# Shaping a minibinder against a Salvia SKP1-like protein

The starting design is a 74-residue minibinder whose three helices sit against a mostly helical surface of an SKP1-like protein from Salvia.

Target: MAAVPKTVTLVSSDGERFVIAETLAKQSITIGNIIDDGCCDAPIPIPNVTGKVLTTVIEYLKNHGGGGSNAEKEKKDEELFRGVAVKEHLEYATAAGYLDIKGLVDLLSKKIANTIKNKAVGEIRSIFGIENDYTAAEEEEIREQYAWAQ

Starting binder: MSKYMRKLIELLIANVENGEFEDEPLDKLEEEIEEEIASLTGEGEIPERQELEAQLTVIKRLREVVKEIIEEEQ

The predicted pose of the binder on its target:
């Protein structure tokens, strides 16, 4: 009779619960440290990550926990983020940074960088909503920082 | 989007537009974040500190990736 895989329960910032195999969860160094420090099977709160974001992060962990080829993983990564606005990529990257999932941080950083590289400046600002999100004080501070290029 | 991420995107746009990667404005941005992290010492401030630490991790990696892209095209 096969042993049941050990699982952990994660709880998002908005209270959504996720059950995931412990081996998959340990791809997150943050979660792995909590597992290693814990003496009970209590749920692990993830206070900086919403359930929407955690759903996608968990799918990434599942796709990368198998023995599939790098090409298969890259295809699944592309599918996972297809239709996700580039502005949202920063939110996912921040969650990956909090969870210390280096591969996911790398993936999202490359996607963001390629967007910046391949588009006109005005298009990039529109994509990220920068012109609409700044306070007057923030705009002045940023102008001072990059005015050096003139 | 956080104020630090907005600042990062603007600085990266300027570097890509200029075709030369300037480290100093990005060093200043990271220093500003590190100073705010250092100021968050209370137990009730742990989530805020962890959020900024996560942002700093992303900023460092994205900065590195954009720099590599610019240098490869030269």
């Amino acid at each position: 009779m096969a042993a049941v895989p050990k699982t952990v329960t994660l709880v998002s910032s908005d209270g959504e619960r996720f059950v995931i195999a412990e081996t998959l969860a340990k791809q997150s160094i943050t979660i792995g440290n909590i597992i290693d420090d814990g003496c009970c099977d209590a749920p692990i709160p993830i206070p900086n990550v919403t359930g929407k974001v955690l759903t996608t992060v968990i799918e990434y962990l599942k796709n990368h926990g198998g023995g599939g080829s790098n090409a298969e993983k890259e295809k699944k990564d592309e599918e996972l983020f297809r239709g996700v606005a580039v502005k949202e990529h920063l939110e996912y990257a921040t969650a990956a940074g909090y969870l210390d999932i280096k591969g996911l941080v790398d993936l999202l950083s490359k996607k963001i960088a390629n967007t910046i590289k391949n588009k006109a400046v005005g298009e990039i600002r529109s994509i990220f909503g920068i012109e609409n999100d700044y306070t007057a004080a923030e705009e002045e501070e940023i102008r001072e920082q990059y005015a050096w290029a003139q | 989007m956080s104020k630090y991420m907005r600042k990062l995107i603007e600085l990266l746009i300027a570097n890509v537009e200029n075709g030369e990667f300037e480290d100093e404005p990005l060093d200043k941005l990271e220093e500003e974040i590190e100073e705010e992290i250092a100021s968050l010492t209370g137990e009730g401030e742990i989530p805020e500190r962890q959020e900024l630490e996560a942002q700093l991790t992303v900023i460092k990696r994205l900065r590195e990736v954009v720099k590599e892209i610019i240098e490869e095209e030269q």

All structures and binding effects here come from computation rather than measurement.

Binder helix 1 lays Ile9, Leu12, Ile13 and Val16 on a hydrophobic patch that includes target Ile116, Ile124 and Phe128. Helix 2 touches target Trp148 through Pro25. Helix 3 runs from target Tyr98 past Ala93 and Ala113 to Lys117, with binder Arg61 pairing with target Asp106 along the way.

Each step alters the template, the best design so far, and is compared with it.

## Step 1: P25T/R61L

P25T/R61L is predicted to weaken binding greatly. In binder helix 3, Leu61 still touches target Val105 but cannot form arginine's salt bridge to Asp106. In helix 2, Thr25 meets target Tyr146 instead of Trp148. The lost charge pair is a plausible cause, though either change could contribute. The template stays.

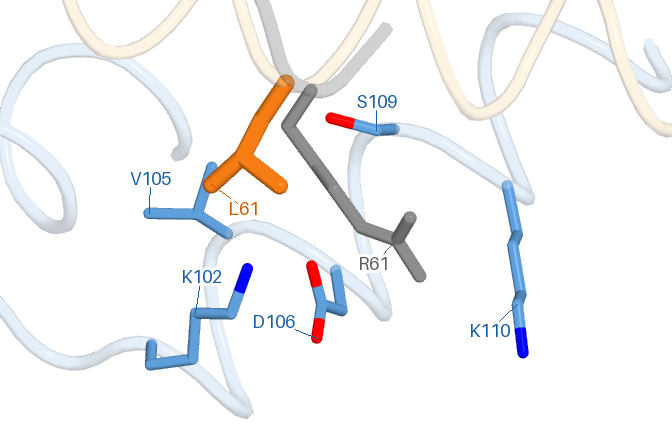
R61L near target Val105, Asp106 and Lys110, with the old side chain gray, the new one orange and target residues blue. Only one of the repeated predictions is pictured each time, with dashes for its possible hydrogen bonds; the discussion ignores those that don't recur across predictions.

## Step 2: K7I/A54V

K7I/A54V ranks worse and is dropped. Binder position 7, in helix 1, trades its salt bridge with target Glu141 for contact with Tyr146. In helix 3, Val54 keeps target Gly97 and Tyr98 but loses Thr94. A branched side chain may fit poorly where the helices pass so close.

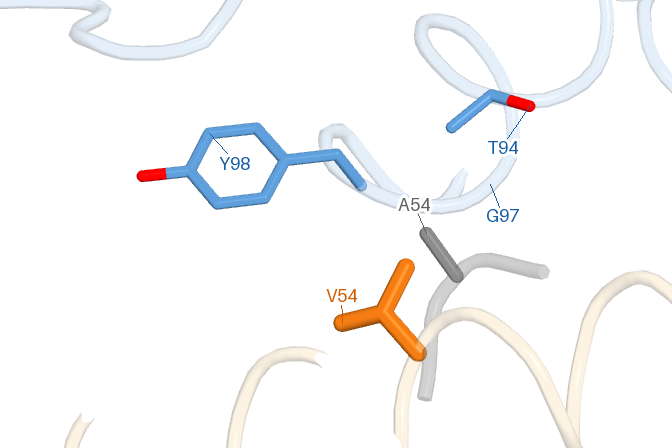
A54V beside target Thr94, Gly97 and Tyr98.

## Step 3: E17W/L62I

E17W/L62I leaves the ranking about the same, so the template stays. Trp17 in helix 1 touches target Val121, as glutamate did, and its large ring finds no new partner. Ile62 in helix 3 holds target Ser109 and Ile112 while losing Ala113, a reshaping that appears tolerable.

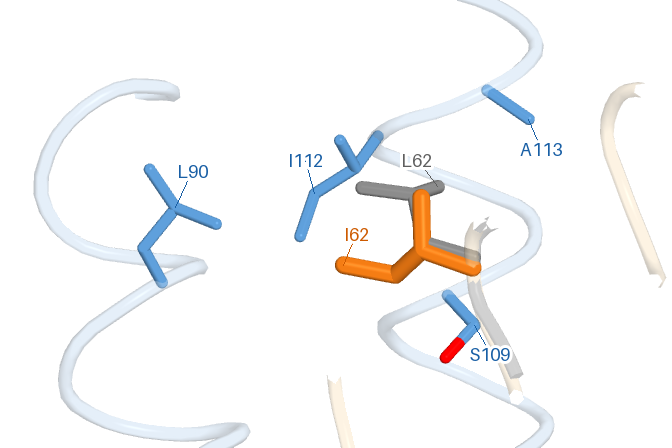
L62I with target Ser109, Ile112 and Ala113.

## Step 4: K7F/P47L

The predicted effect of K7F/P47L is neutral, and neither is kept. Binder Phe7 rests on target Tyr146, while Leu47 in helix 3 reaches the target's own Pro47. The salt bridge to target Glu141 goes, so it seems dispensable, or else the new nonpolar contacts compensate.

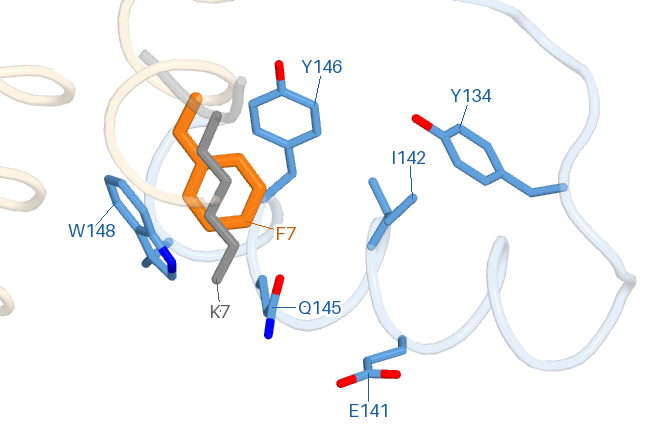
K7F near target Glu141, Ile142 and Tyr146.

## Step 5: I9F/I13V

I9F/I13V is predicted to weaken binding and is set aside. In helix 1, Phe9 adds target Ile112 to its partners Leu90, Phe128 and Ile130, and the smaller Val13 retains Val121 and Ile124. Nearby binder Leu12 loses target Ile116, suggesting that the ring may disturb its neighbours.

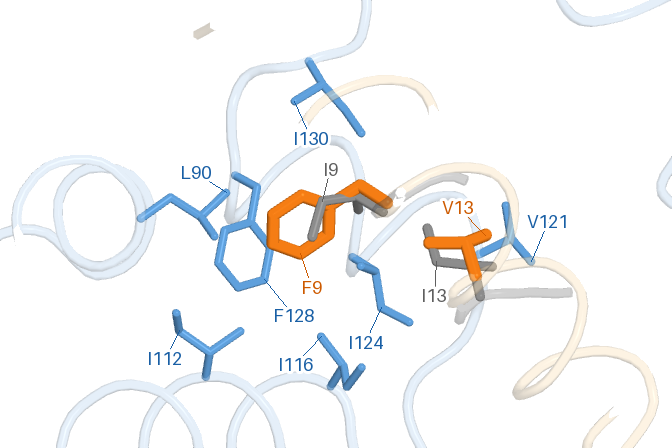
I9F/I13V against target Leu90, Ile112, Ile124 and Phe128.

## Step 6: I9F/P25K

I9F/P25K ranks worse, leaving the template in place. Binder Phe9 now reaches target Ile112 and Ile116 but leaves Ile130, and Leu12 again loses its contact. Lys25 gives up proline's hold on target Trp148 and finds no lasting replacement. The repeat suggests that phenylalanine is too bulky here, though it is never tested alone.

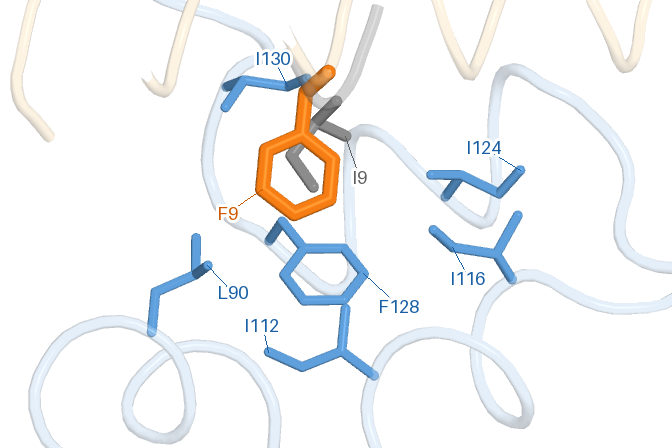
I9F among target Leu90, Ile112, Ile116 and Phe128.

## Step 7: E10R/E17Y

With E10R/E17Y, predicted binding holds steady, and the template stays. Reversing the charge at binder position 10, in helix 1, exchanges a salt bridge to target Arg125 for one to Glu138 and adds a hydrogen bond to the Ile130 backbone. Tyr17 extends to target Trp148. Binder Arg6 loses its own link to Glu138, so the gains may simply replace losses.

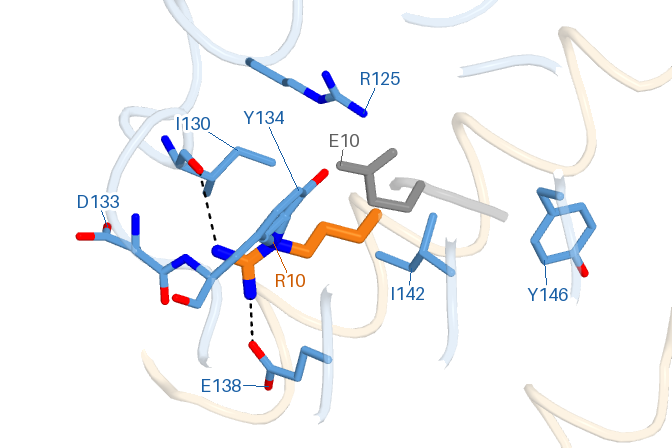
E10R near target Arg125, Ile130 and Glu138.

## Step 8: P25I/E32I

P25I/E32I has a negative predicted effect and is discarded. In helix 2, Ile25 keeps target Trp148, while Ile32 removes a negative charge near Glu141 and touches Tyr146 and Trp148. These apparently helpful contacts do not explain the result, although replacing proline might alter how the helix sits.

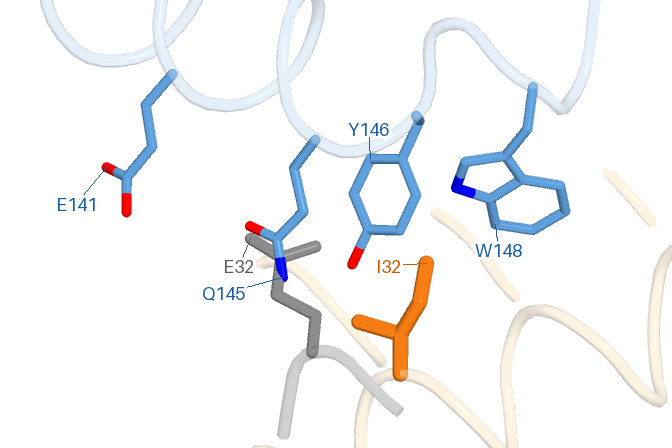
E32I beside target Glu141, Tyr146 and Trp148.

## Step 9: E22I/E73P

E22I/E73P ranks level with the template and is not adopted. Ile22, in a binder loop, settles against target Tyr146 and Trp148, whereas glutamate only grazed the latter. At the end of helix 3, Pro73 loses the salt bridge to target Lys117. The effects may cancel, or both may be small.

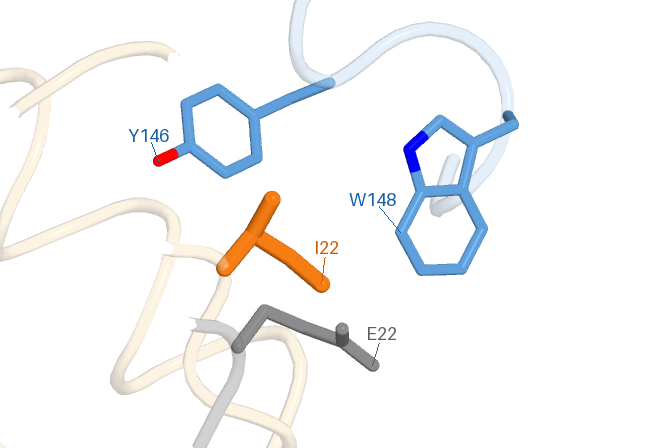
E22I with target Tyr146 and Trp148.

## Step 10: I13D/N18W

I13D/N18W makes little predicted difference, so the template stays. Putting a charge on the hydrophobic face of helix 1 looks costly, but Asp13 hydrogen-bonds to the backbone of target Gly122 and Ile124, which may make up for losing Val121. Binder Trp18, like the asparagine before it, has no consistent target partner.

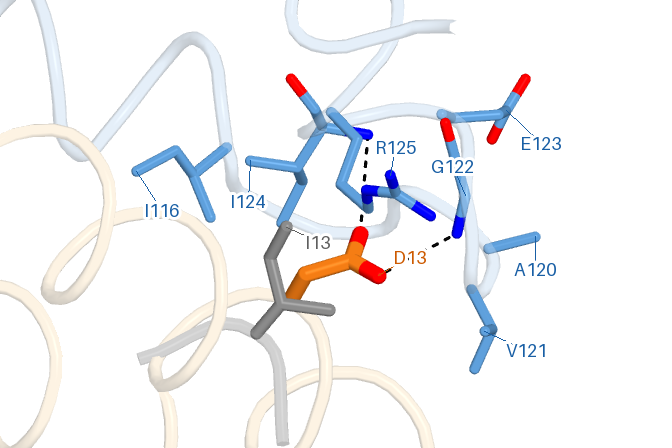
I13D near target Val121, Gly122, Ile124 and Arg125.

## Step 11: V58I/V66I

V58I/V66I ranks far worse and is dropped. Each helix 3 valine faces a target alanine and grows by one carbon. Ile58 reaches beyond Ala93 to Gly97 and Val105, while Ile66 stays on Ala113. Extra bulk may push a closely fitted helix out of position, so more contact need not mean a better fit.

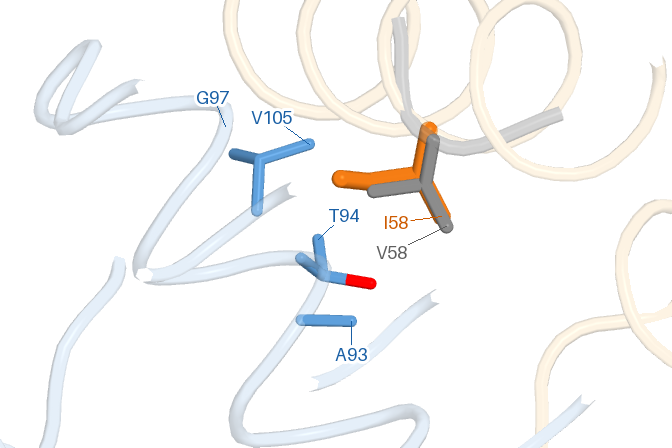
V58I against target Ala93, Gly97 and Val105.

## Step 12: L62W/V66Y

L62W/V66Y is predicted to weaken binding, and the template stays. Binder Trp62 keeps leucine's partners and adds target Ile116, while Tyr66 still meets only Ala113. Farther away, binder Arg6 and Glu10 end up near like charges, target Arg125 and Glu139 respectively. The rings may be shifting the binder's seating.

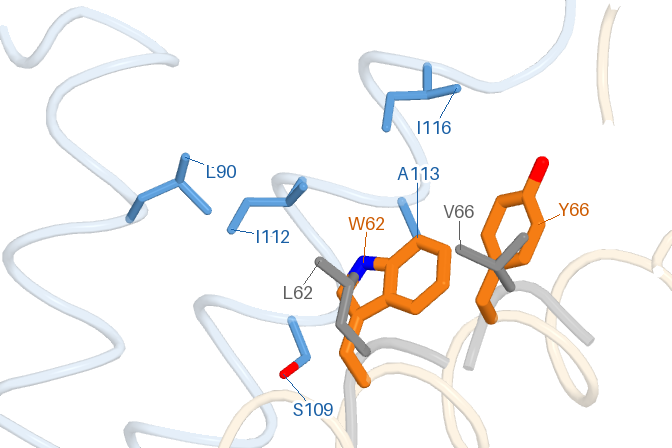
L62W/V66Y near target Ile112, Ala113 and Ile116.

## Step 13: K7F/V58N

The predicted effect of K7F/V58N is strongly negative, and both are discarded. Binder Phe7 gives up target Glu141 and lies against Ile142 and Gln145. Asn58 hydrogen-bonds to the backbone of target Ala93, which may not repay the cost of burying an amide. Since K7F appeared in the neutral step 4, position 58 is the likelier cause.

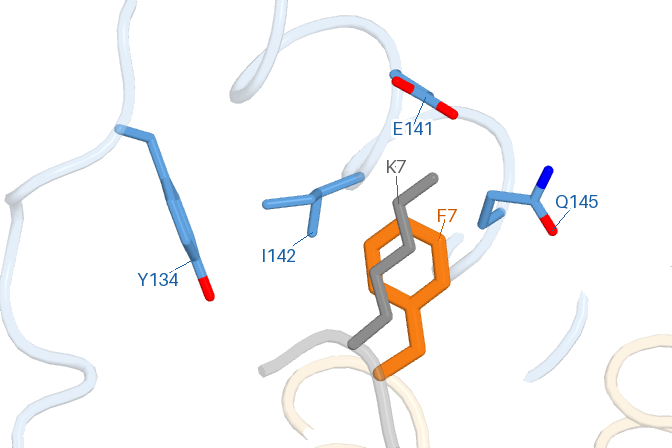
K7F with target Glu141, Ile142 and Gln145.

## Step 14: E22D/E51R

E22D/E51R ranks about the same and is not kept. The shorter Asp22 loses the binder loop's faint contact with target Trp148. In helix 3, Arg51 leans on target Asn48, which glutamate merely brushed. Both positions seem peripheral.

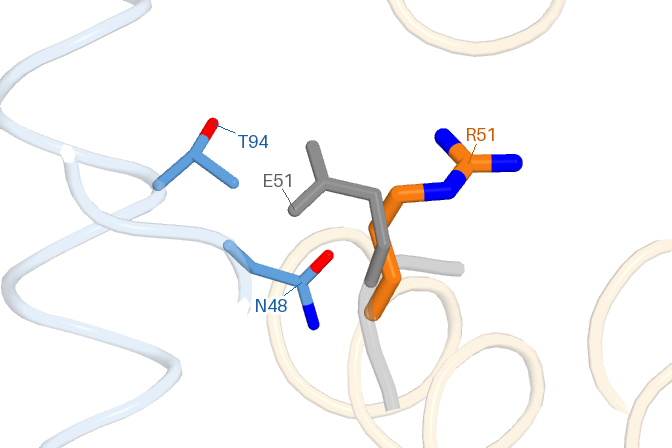
E51R near target Asn48 and Thr94.

## Step 15: E51H/R61L

E51H/R61L is predicted to weaken binding sharply, so the template stays. Binder His51 touches target Asn48, much as arginine did. Leu61 contacts target Val105, Asp106 and Ser109, but again loses the salt bridge. Large drops with different companion changes suggest that Arg61 matters, despite the target's positive Lys110 nearby.

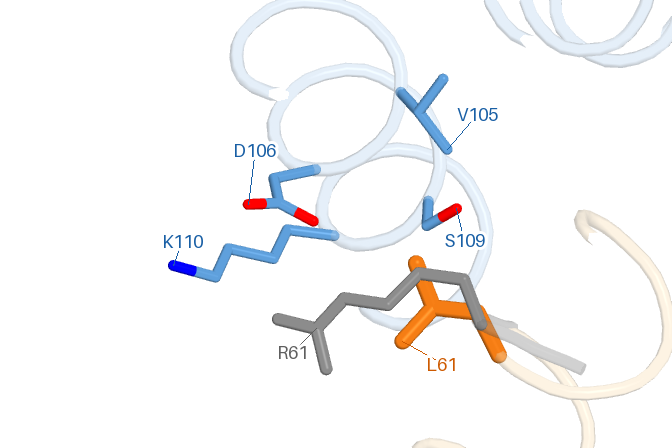
R61L among target Val105, Asp106, Ser109 and Lys110.

## Step 16: V16I/E73N

V16I/E73N leaves predicted binding essentially unchanged, and the template stays. Ile16 in helix 1 rests on target Ile116, as valine did. Binder Asn73 loses the salt bridge to target Lys117, which, as in step 9, appears expendable.

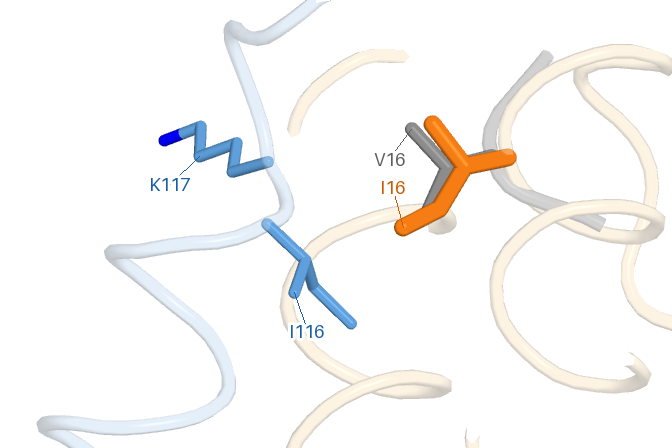
V16I beside target Ile116 and Lys117.

## Step 17: A54G/V65I

A54G/V65I ranks better and becomes the template. Without alanine's methyl group, binder Gly54 only skims target Thr94, Gly97 and Tyr98, while neighbouring Thr57 gains Gly97 and Val105. Ile65, farther along helix 3, keeps target Ser109, Lys110 and Ala113 with a larger side chain. Glycine may let the helix settle closer, consistent with the A54V pair ranking worse, but the contributions cannot be separated.

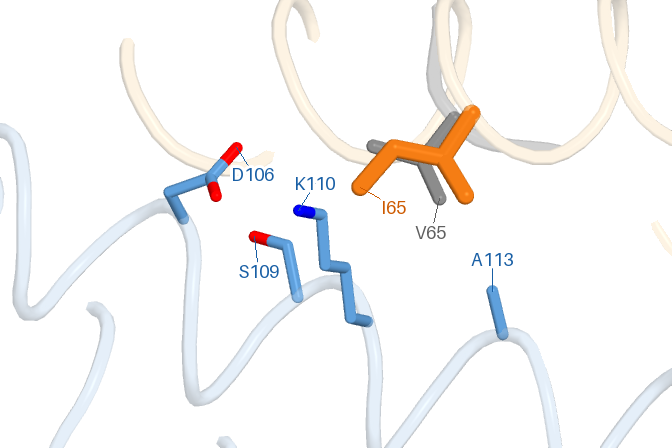
V65I against target Ser109, Lys110 and Ala113.

## Step 18: Q50G/I69M

Added to that template, Q50G/I69M is predicted to strengthen binding and is kept. In helix 3, Gly50 gives up glutamine's hydrogen bond to target Asn48 and most of its contact with Tyr98. Flexible Met69 spans target Ala113, Asn114 and Lys117, where isoleucine in the template meets only Lys117. Methionine's reach, a closer approach at position 50, or both may be responsible.

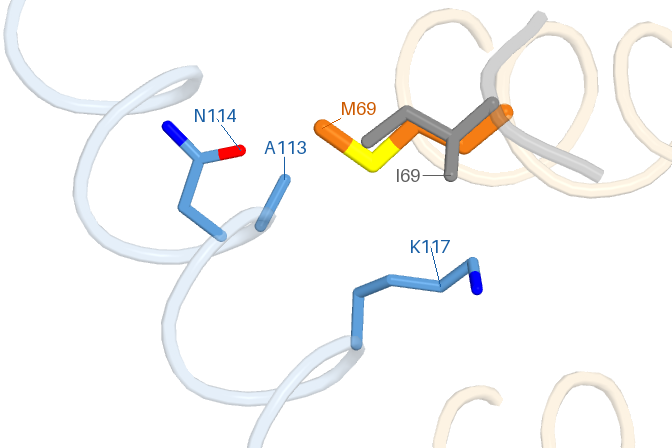
I69M with target Ala113, Asn114 and Lys117.

## The resulting design

The best design overall carries Q50G/A54G/V65I/I69M, all in helix 3. It ranks better than the start, and its interface is predicted with confidence.

Final binder: MSKYMRKLIELLIANVENGEFEDEPLDKLEEEIEEEIASLTGEGEIPERGELEGQLTVIKRLREIVKEMIEEEQ

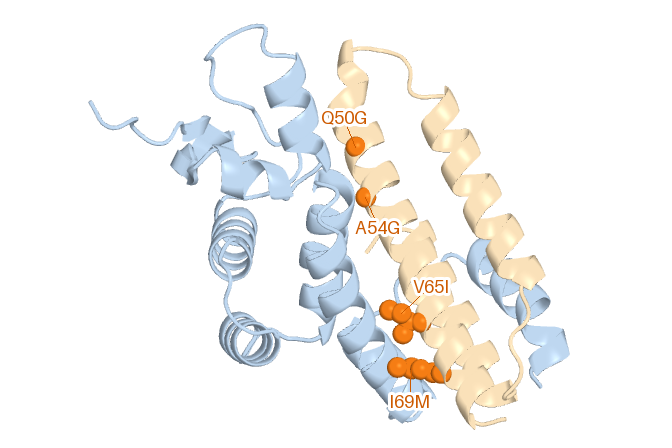
The final complex, with the target pale blue, the binder pale orange and side chains that differ from the start as orange spheres.

## What this target wants

Because the changes come in pairs, preferences at single positions remain inferences. The predictions favor a binder helix 3 graded in size: glycines at 50 and 54 near target Tyr98, a compact valine at 58 against Ala93, and longer nonpolar side chains at 65 and 69 along Ser109 to Lys117. They also favor Arg61 paired with target Asp106, leucine or isoleucine at 62, and valine at 66.

On helix 1, they favor keeping the aliphatic face against target Ile116, Ile124 and Phe128, especially Ile9, although position 13 can accept a backbone-binding aspartate. Every pair replacing Pro25 ranks worse, so that proline is best retained. Binder positions 10, 17, 22 and 73 appear more permissive.

The predictions argue against leucine at 61, larger or polar residues at 58, and aromatic rings at 9, 62 and 66. On this surface, they reward a close fit more than added bulk.